The target was the core-binding (CB) domain-containing protein from Planctomycetales, possibly one domain of it: MQAAIDGFLRYLRIERNASPLTLKSYGEDLSMLVEHFRSSEGRLPAPSAVSIGQLRAYVASLHERGYARSTVARRLASLRSFFEYCRREHLG

The starting binder was an antibody Fv: VH: QVQLQQSGPDVVRPGVSVKISCKGSGYTFTKYYMHWVKQSHAKSLEWIGVIVPRNGITKYNQKFKGKAAITVDKSSSTAYLELARLTSEDSAIYYCASFYPSGPSYYWGQGTSVTVSS VL: DIVLTQSPATLSVTPGDSVSLSCRASQTVLASLHWYQQKSHESPRLLIKYATKLESGIPSRFSGSGSGTDFTLSINSVETEDFGMYFCQQTYGGLGTFGAGTKLELK

Folding the sequences together gives this model.
Amino acid sequence: MQAAIDGFLRYLRIERNASPLTLKSYGEDLSMLVEHFRSSEGRLPAPSAVSIGQLRAYVASLHERGYARSTVARRLASLRSFFEYCRREHLG
Amino acid sequence: QVQLQQSGPDVVRPGVSVKISCKGSGYTFTKYYMHWVKQSHAKSLEWIGVIVPRNGITKYNQKFKGKAAITVDKSSSTAYLELARLTSEDSAIYYCASFYPSGPSYYWGQGTSVTVSS
Amino acid sequence: DIVLTQSPATLSVTPGDSVSLSCRASQTVLASLHWYQQKSHESPRLLIKYATKLESGIPSRFSGSGSGTDFTLSINSVETEDFGMYFCQQTYGGLGTFGAGTKLELK
Repeated sequence: MQAAIDGFLRYLRIERNASPLTLKSYGEDLSMLVEHFRSSEGRLPAPSAVSIGQLRAYVASLHERGYARSTVARRLASLRSFFEYCRREHLG
Repeated sequence: QVQLQQSGPDVVRPGVSVKISCKGSGYTFTKYYMHWVKQSHAKSLEWIGVIVPRNGITKYNQKFKGKAAITVDKSSSTAYLELARLTSEDSAIYYCASFYPSGPSYYWGQGTSVTVSS
Repeated sequence: DIVLTQSPATLSVTPGDSVSLSCRASQTVLASLHWYQQKSHESPRLLIKYATKLESGIPSRFSGSGSGTDFTLSINSVETEDFGMYFCQQTYGGLGTFGAGTKLELK
């Protein structure tokens, strides 16, 4: 997972010329996912090992903690972009 | 076995340009980013820039914009660093380093010494 | 940009001593912190990746710990071949940056 996050942020900065604010936003959103897996499962799975059920549990945890709908939507968009990158690059 | 083989040392006069080569072997050259790093006499490591060999996209440390130009020749699996209008401050060892798209710099060239002498 | 601060700048030891080298990041890099050894007239060699993972072929006397902003490289029972420079590198911020290094030298 950590290696895939590094690769995604590097891709955004080098190949997509993402702004520092955009990189910070993606990094924060992905760090929250990392914290979720560490607290709920005790370890970080590889990106390819993340099931739809685990993602649904993460979304449920955001709602349970009372995050605003716009914050949840932004974090879901970040996750989509990240997993699309991982699928395209065959990161496991 | 992965190797990054750099060109030999250069001793040059102020004001000229130098072009350093870095040939990669033992891996798929186009799947990895190629970085260039300067190591001055103070032994600090400074990132110069990166090239994506697949498509030629480059990104530079602002300090080296106008000084450094990074290129690749995919057919020979070779990256190049050109340094323009050399001064004594450019005297250093220059390394190429192959980054995975993610992770640390696993592979380093042997370094190329550039000495700018009047 | 993420700044890495290594301390101490120089560490003088006798073979057989155990030592710890520090690397602090100006903001969190999660576990994306790597350690390199550079001996005189050589290129850097990767020792530890992702804070704690020993690279293949590196002696087990080397270990890494930490996450977030505070990281440590430990050498248990320093050998004469271990003298040289040690650099940390972060790869979280999209571009890898290096600390200024710690020189490990014979006391």

Residues are numbered sequentially along each chain shown, not by an antibody scheme. All structures and binding outcomes here were predicted by computation, and none came from an assay.

The site was mostly helical. Heavy-chain Tyr33 lay against target Arg10, Ile14 and Glu15 and hydrogen-bonded to Glu15, which also formed a salt bridge with heavy-chain Arg54. The CDR-H3 backbone hydrogen-bonded to target Arg10. The light chain covered target Gln2, Asp6, Leu9 and Arg13 and reached across to Gly27 and Ser31.

Mutant 1 changed heavy-chain Tyr32 to Asn and light-chain Tyr92 to Phe. Predicted binding was stronger than for the starting design. Without its hydroxyl, light-chain residue 92 lost a hydrogen bond to the backbone of target Gly27, but the ring stayed against Leu9 and Gly27 and added Ile5. Phenylalanine may have suited this nonpolar patch, although an indirect effect of heavy-chain residue 32, which had no steady contact in either form, was also possible. Both substitutions entered the running best.

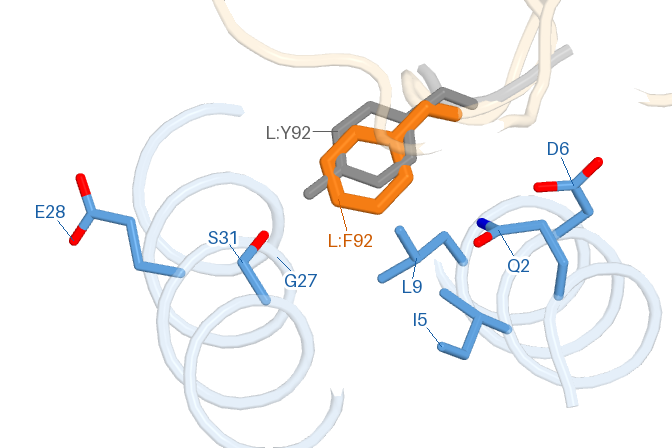
Light-chain Tyr92 to Phe near target Ile5, Leu9 and Gly27, with the old side chain gray, the new one orange and target residues blue. In every panel, a dashed line is a polar contact in that particular model; the discussion ignores those that don't recur across predictions.

Mutant 2, heavy-chain Pro101 to Trp with light-chain Thr28 to Asn, was predicted to diminish binding. Trp101 kept the backbone hydrogen bond to target Arg10, but heavy-chain Tyr100 and Gly103 lost theirs, suggesting that the rigid proline had helped shape the loop. Light-chain residue 28 only grazed target Ser31 before and after.

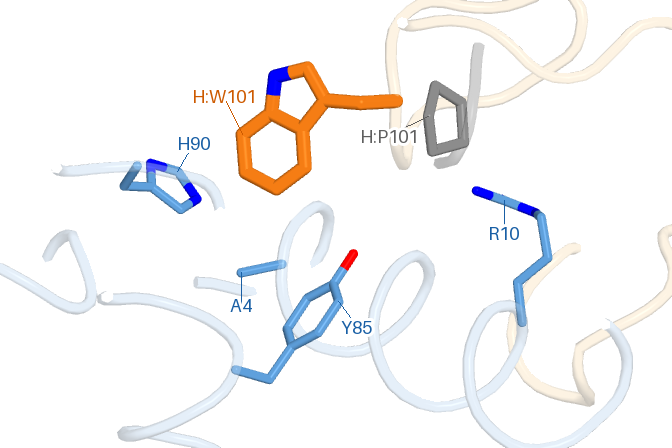
Heavy-chain Pro101 to Trp, with target Ala4, Arg10, Tyr85 and His90.

Mutant 3 paired heavy-chain Ser102 to Leu with light-chain Gly94 to Trp and gave a large predicted loss. Heavy-chain residue 102 moved from target Asp6 to Ala3, Tyr85 and Leu91, reasonable company for leucine. Trp94 leaned on target Arg13, while the backbone of light-chain Gly93 lost its hydrogen bond to that arginine. A bulky ring in place of flexible glycine may have distorted CDR-L3.

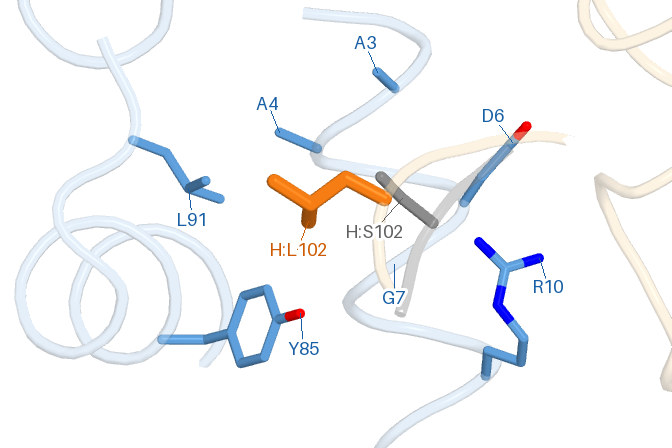
Heavy-chain Ser102 to Leu among target Ala3, Asp6, Tyr85 and Leu91.

Mutant 4 combined heavy-chain Lys31 to Asp with light-chain Ser32 to Phe and Thr52 to Arg. Predicted binding was weaker. Phe32 traded serine's hydrogen bonds to target Gln2 and Asp6 for packing against Ile5, Asp6 and Leu9. Target Asp6 gained a hydrogen bond from light-chain Tyr50 but lost the one from light-chain Thr91. The other substituted positions made no lasting contact, so the cause of the loss was unclear.

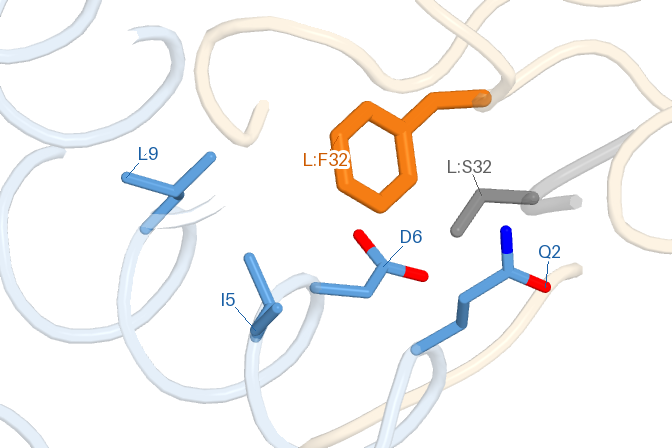
Light-chain Ser32 to Phe beside target Gln2, Ile5, Asp6 and Leu9.

In mutant 5, heavy-chain Ser102 to Ala came with light-chain Gly93 to Leu and Gly94 to Leu, and predicted binding was far weaker. Ala102 gave up serine's contact with target Asp6. Leu93 lost glycine's backbone hydrogen bond to target Arg13, and neither leucine found firm packing. CDR-L3 may have needed the backbone freedom of its glycines.

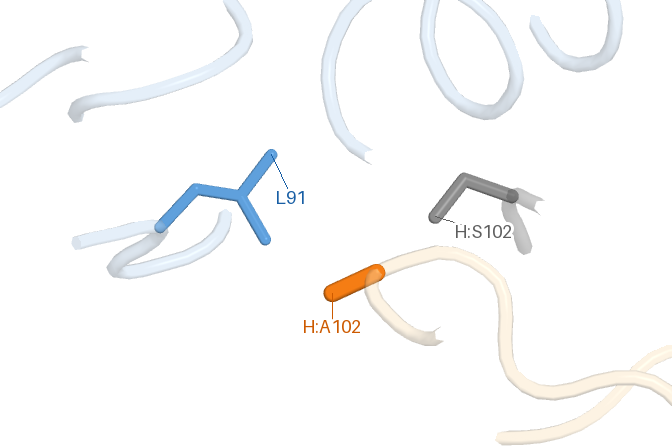
Heavy-chain Ser102 to Ala near target Leu91, with the old binder laid onto the new pose.

Mutant 6 carried heavy-chain Tyr33 to Leu and Phe99 to Ser, plus light-chain Ser32 to Asp and Phe92 to Tyr. The predicted loss was large, and the complex could not be modelled reliably. Judging from the old contacts, the heavy-chain substitutions removed aromatic rings from target Arg10, while light-chain Asp32 would have put a negative charge beside target Asp6.

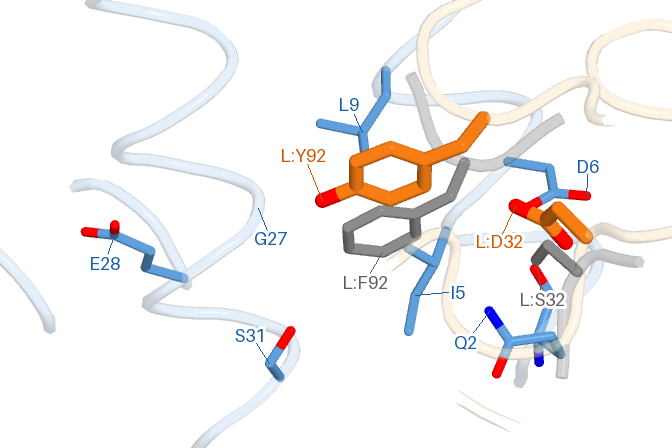
Light-chain Phe92 to Tyr and Ser32 to Asp, laid onto the earlier design's pose near target Gln2, Asp6, Leu9 and Gly27.

Heavy-chain Ser102 to Lys and light-chain Leu95 to Gln made up mutant 7, a predicted loss. Lys102 reached away from target Asp6 to Glu89 and Leu91, hydrogen-bonding to the Glu89 backbone. Gln95 kept leucine's contact with target Arg13 but not with Ile14. Heavy-chain Tyr100 and Gly103 also lost their backbone bonds to target Arg10, so the new contacts apparently did not repay those given up.

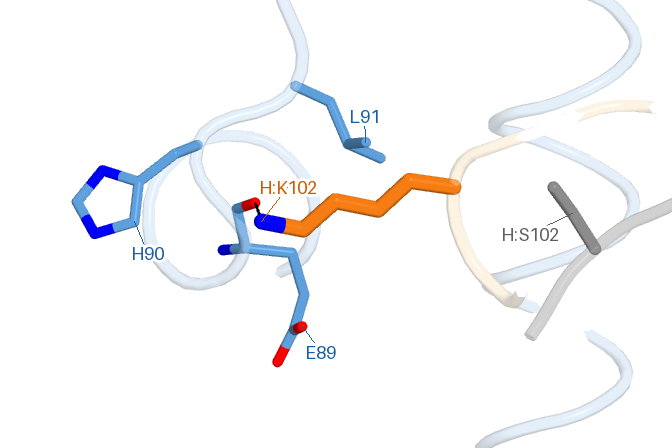
Heavy-chain Ser102 to Lys near target Glu89, His90 and Leu91, with the old binder laid onto the new pose.

Mutant 8 changed light-chain Ala31 to Phe, Ser32 to Phe and Thr52 to Arg, and was predicted to boost binding. Where alanine had only brushed target Gln2, Phe31 lay against Gln2, Ile5, Ser31 and Val34. Phe32 again covered target Ile5, Asp6 and Leu9, and this time light-chain Tyr50 and Thr91 both hydrogen-bonded to Asp6. Arg52 sat near target Arg38, a pairing of like charges unlikely to help. The contrast with mutant 4 pointed to hydrophobic burial by Phe31, though that mutant also differed at heavy-chain position 31. All three substitutions were carried forward.

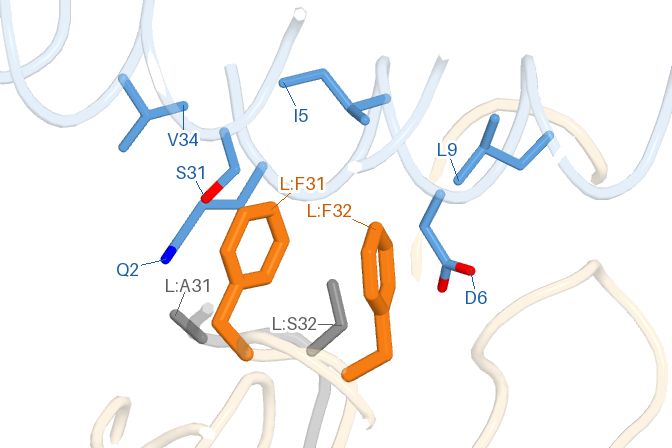
Light-chain Ala31 to Phe and Ser32 to Phe, with target Gln2, Ile5, Asp6, Leu9, Ser31 and Val34.

Mutant 9 brought together heavy-chain Ser102 to Tyr, light-chain Tyr50 to Lys and light-chain Leu95 to Trp. Predicted binding was much weaker, with no dependable placement on the target. In the running best, Tyr50 had covered target Gln2 and Ala3 and bonded to Asp6, Ser102 had touched Leu91, and Leu95 had met Arg13 and Ile14. Either losing the tyrosine or crowding the other sites could have been responsible.

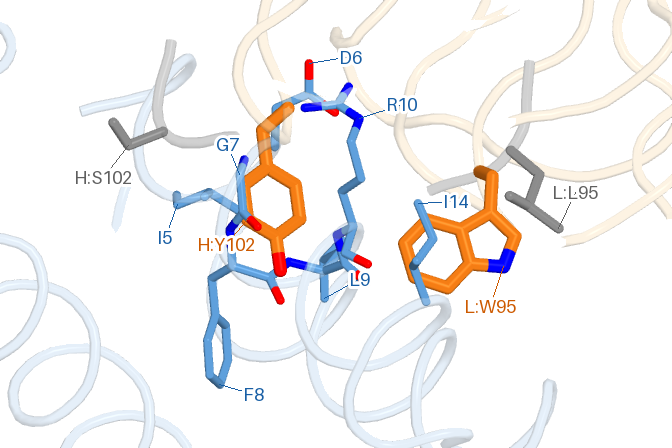
Heavy-chain Ser102 to Tyr and light-chain Leu95 to Trp, laid onto the earlier design's pose near target Asp6, Gly7, Arg10 and Ile14.

Mutant 10, with heavy-chain Tyr33 to Phe and Ser102 to Leu and light-chain Phe31 to Val, was predicted to diminish binding greatly. Phe33 retained tyrosine's packing but had no hydroxyl to offer target Glu15. The smaller Val31 skimmed target Gln2 and no longer reached Ile5, Ser31 or Val34. Leu102 touched target Leu91 as serine had, making the lost hydrogen bond and lost ring the likelier causes.

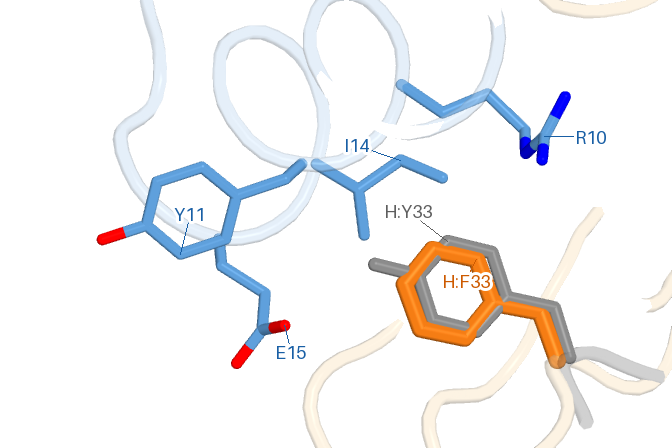
Heavy-chain Tyr33 to Phe beside target Arg10, Tyr11, Ile14 and Glu15.

Mutant 11 changed heavy-chain Phe99 to Asp and Pro104 to Val, leaving predicted binding about the same. Asp99 replaced ring packing on target Arg10 with a salt bridge, and Val104, like proline, made only glancing contact. The backbones of light-chain Phe92 and Gly94 gained hydrogen bonds to target Arg13, while light-chain Thr91 lost its bond to Asp6. These changes may have cancelled out, and the running best was retained.

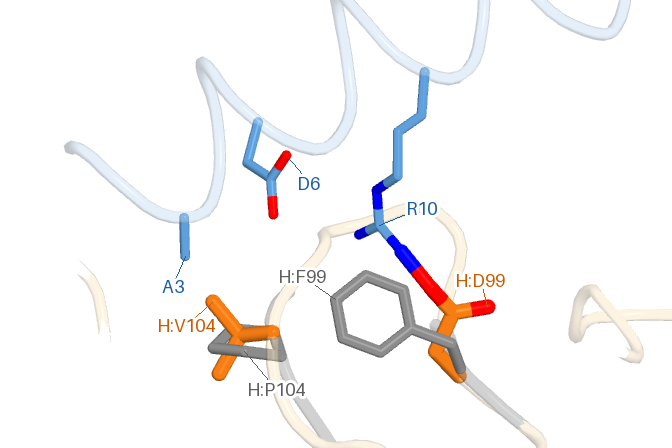
Heavy-chain Phe99 to Asp and Pro104 to Val, with target Ala3, Asp6 and Arg10.

With heavy-chain Gly103 to Thr and light-chain Thr91 to Lys, mutant 12 had weaker predicted binding. Lys91 gave up threonine's hydrogen bond to target Asp6 and brought a positive charge close to Arg10, plausibly a double penalty. Heavy-chain residue 103 lost its faint contact with target Ala3.

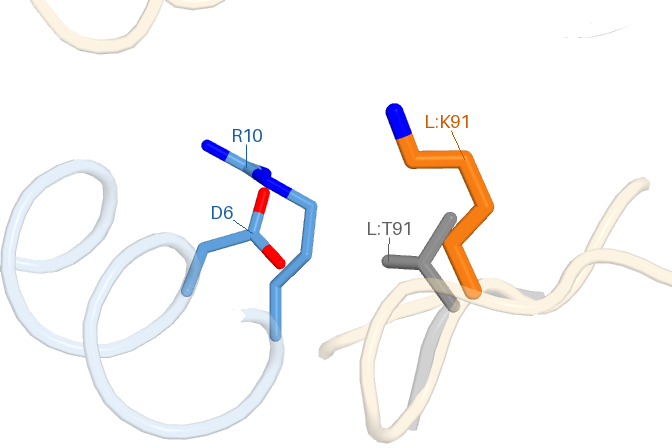
Light-chain Thr91 to Lys near target Asp6 and Arg10.

Mutant 13 combined heavy-chain Tyr33 to Trp and Lys59 to Asn with light-chain Phe32 to Gly and Thr91 to Asn. A large predicted loss followed, and the binding geometry was uncertain. The substitutions put hydrogen bonds to target Glu15, Asn17 and Asp6 at risk and removed the ring over Ile5 and Leu9, so no single cause could be identified.

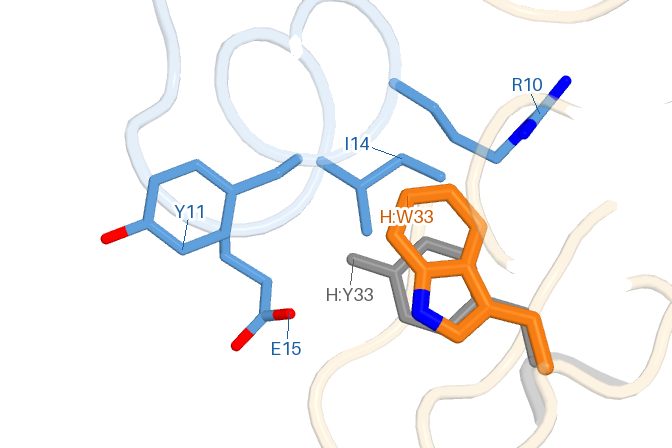
Heavy-chain Tyr33 to Trp, laid onto the earlier design's pose beside target Arg10, Tyr11, Ile14 and Glu15.

Mutant 15's numbering aside, the next substitutions, in mutant 14, were heavy-chain Asn32 to Tyr and light-chain Phe31 to Leu, Phe32 to Ser and Thr91 to Ser. Predicted binding was weaker. Leu31 rested on target Arg38 instead of the patch around Ile5 and Val34. Light-chain Ser32 recovered its hydrogen bonds to target Gln2 and Asp6, and Ser91 preserved threonine's bond to Asp6, but light-chain Tyr50 lost its hold on that aspartate. Heavy-chain residue 32 stayed off the target. The restored polar contacts seemed a poor exchange for the aromatic packing.

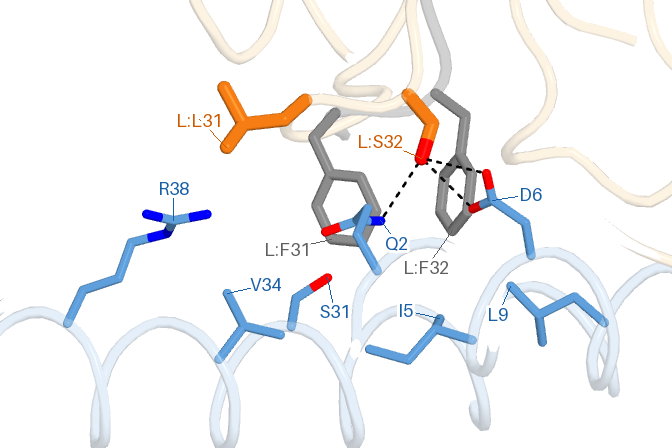
Light-chain Phe31 to Leu and Phe32 to Ser, with target Gln2, Ile5, Asp6, Val34 and Arg38.

Mutant 15 carried heavy-chain Tyr33 to Asn, Asn55 to Thr and Pro101 to Lys, plus light-chain Phe32 to Leu. It was predicted to diminish binding sharply, and no trustworthy complex emerged. Heavy-chain Tyr33 and Asn55 had both hydrogen-bonded to target Glu15, Pro101 had made a backbone bond with Gly7, and light-chain Phe32 had covered Ile5, Asp6 and Leu9. Contacts along much of the helix were probably disturbed at once.

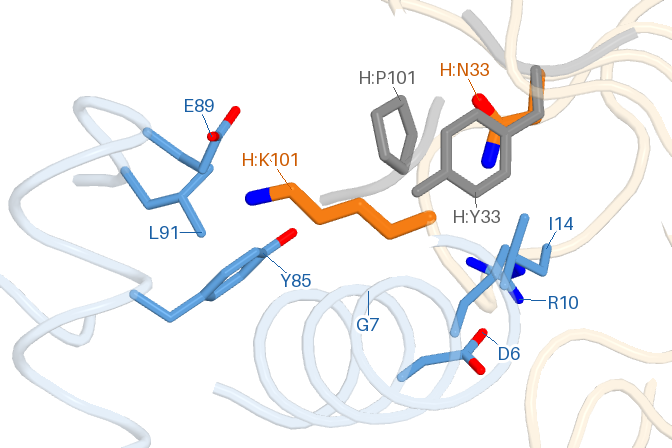
Heavy-chain Pro101 to Lys and Tyr33 to Asn, laid onto the earlier design's pose near target Gly7, Arg10, Ile14 and Tyr85.

Mutant 16 changed heavy-chain Phe99 to Asp, Ser102 to Leu, Pro104 to Val and Ser105 to Leu, for a predicted gain. Asp99 again formed a salt bridge with target Arg10, which heavy-chain His35 now also touched, and the CDR-L3 backbone bonds to target Arg13 seen in mutant 11 returned. Leu102 extended serine's contact with target Leu91 to Ala3 and Ala4. Val104 only brushed target Asp6, and residue 105 remained out of contact.

Only Leu102 and Leu105 separated this design from mutant 11, and here light-chain Thr91 kept its bond to target Asp6. Nonpolar packing by Leu102 was a plausible contributor, but the same leucine had not rescued mutants 3 and 10, and Leu105 could have acted indirectly. All four substitutions joined the running best.

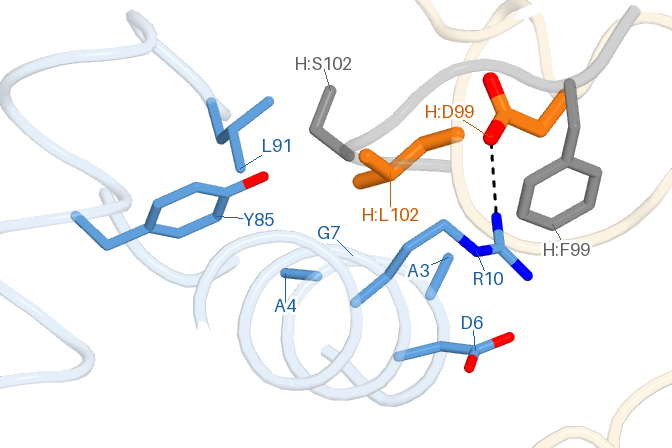
Heavy-chain Ser102 to Leu and Phe99 to Asp, with target Ala3, Ala4, Arg10 and Leu91.

Mutant 17 paired heavy-chain Tyr33 to Asn with heavy-chain Gly103 to Arg. Predicted binding was far weaker, and the antibody could not be placed with confidence. Asparagine was probably too small to replace tyrosine across target Arg10, Ile14 and Glu15. Gly103 had bonded to target Arg10 through its backbone, so arginine there may have added both crowding and repulsion.

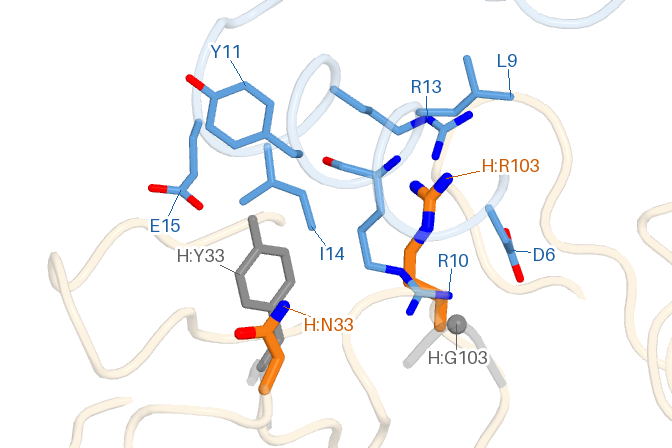
Heavy-chain Tyr33 to Asn and Gly103 to Arg, laid onto the earlier design's pose near target Asp6, Arg10, Ile14 and Glu15.

The overall best was mutant 16, which included the substitutions of mutants 1 and 8. Its interface was modelled with confidence, and its predicted binding was far stronger than that of the starting design.

Its sequence was: VH: QVQLQQSGPDVVRPGVSVKISCKGSGYTFTKNYMHWVKQSHAKSLEWIGVIVPRNGITKYNQKFKGKAAITVDKSSSTAYLELARLTSEDSAIYYCASDYPLGVLYYWGQGTSVTVSS VL: DIVLTQSPATLSVTPGDSVSLSCRASQTVLFFLHWYQQKSHESPRLLIKYARKLESGIPSRFSGSGSGTDFTLSINSVETEDFGMYFCQQTFGGLGTFGAGTKLELK

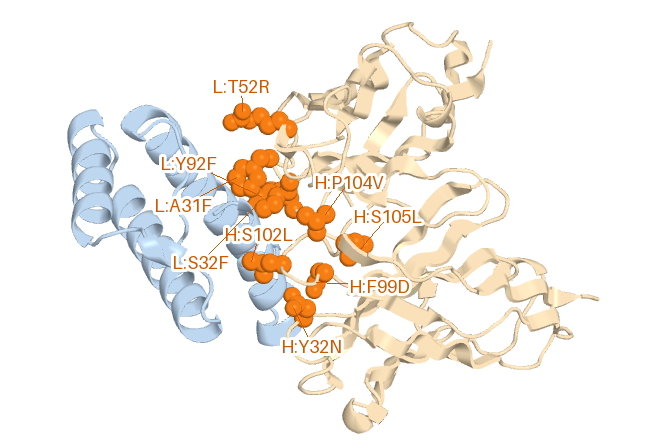
The whole final complex, with the target pale blue, the binder pale orange and side chains that differ from the start as orange spheres.

Because substitutions always came in groups, the preferences at single positions remained inferences. On the light chain, the predictions favored aromatic rings over the target's nonpolar helical surface: Phe31 on Ile5 and Val34, Phe32 alongside it on Ile5 and Leu9, and Phe92 on Leu9 and Gly27. They also favored hydroxyl partners for target Asp6 at light-chain Tyr50 and Thr91, and light-chain Gly93, Gly94 and Leu95 around target Arg13.

On the heavy chain, they favored Tyr33, with its ring on target Arg10 and Ile14 and its hydroxyl on Glu15, supported by heavy-chain Arg54 and Asn55. Heavy-chain position 99 could meet target Arg10 with either a ring or an acid, and the best design combined the acid with nonpolar Leu102 against target Ala3, Ala4 and Leu91. The predictions disfavored designs that replaced heavy-chain Tyr33 or Pro101, shrank light-chain Phe31 or Phe32, put larger residues at the CDR-L3 or CDR-H3 glycines, or brought positive charge near target Arg10.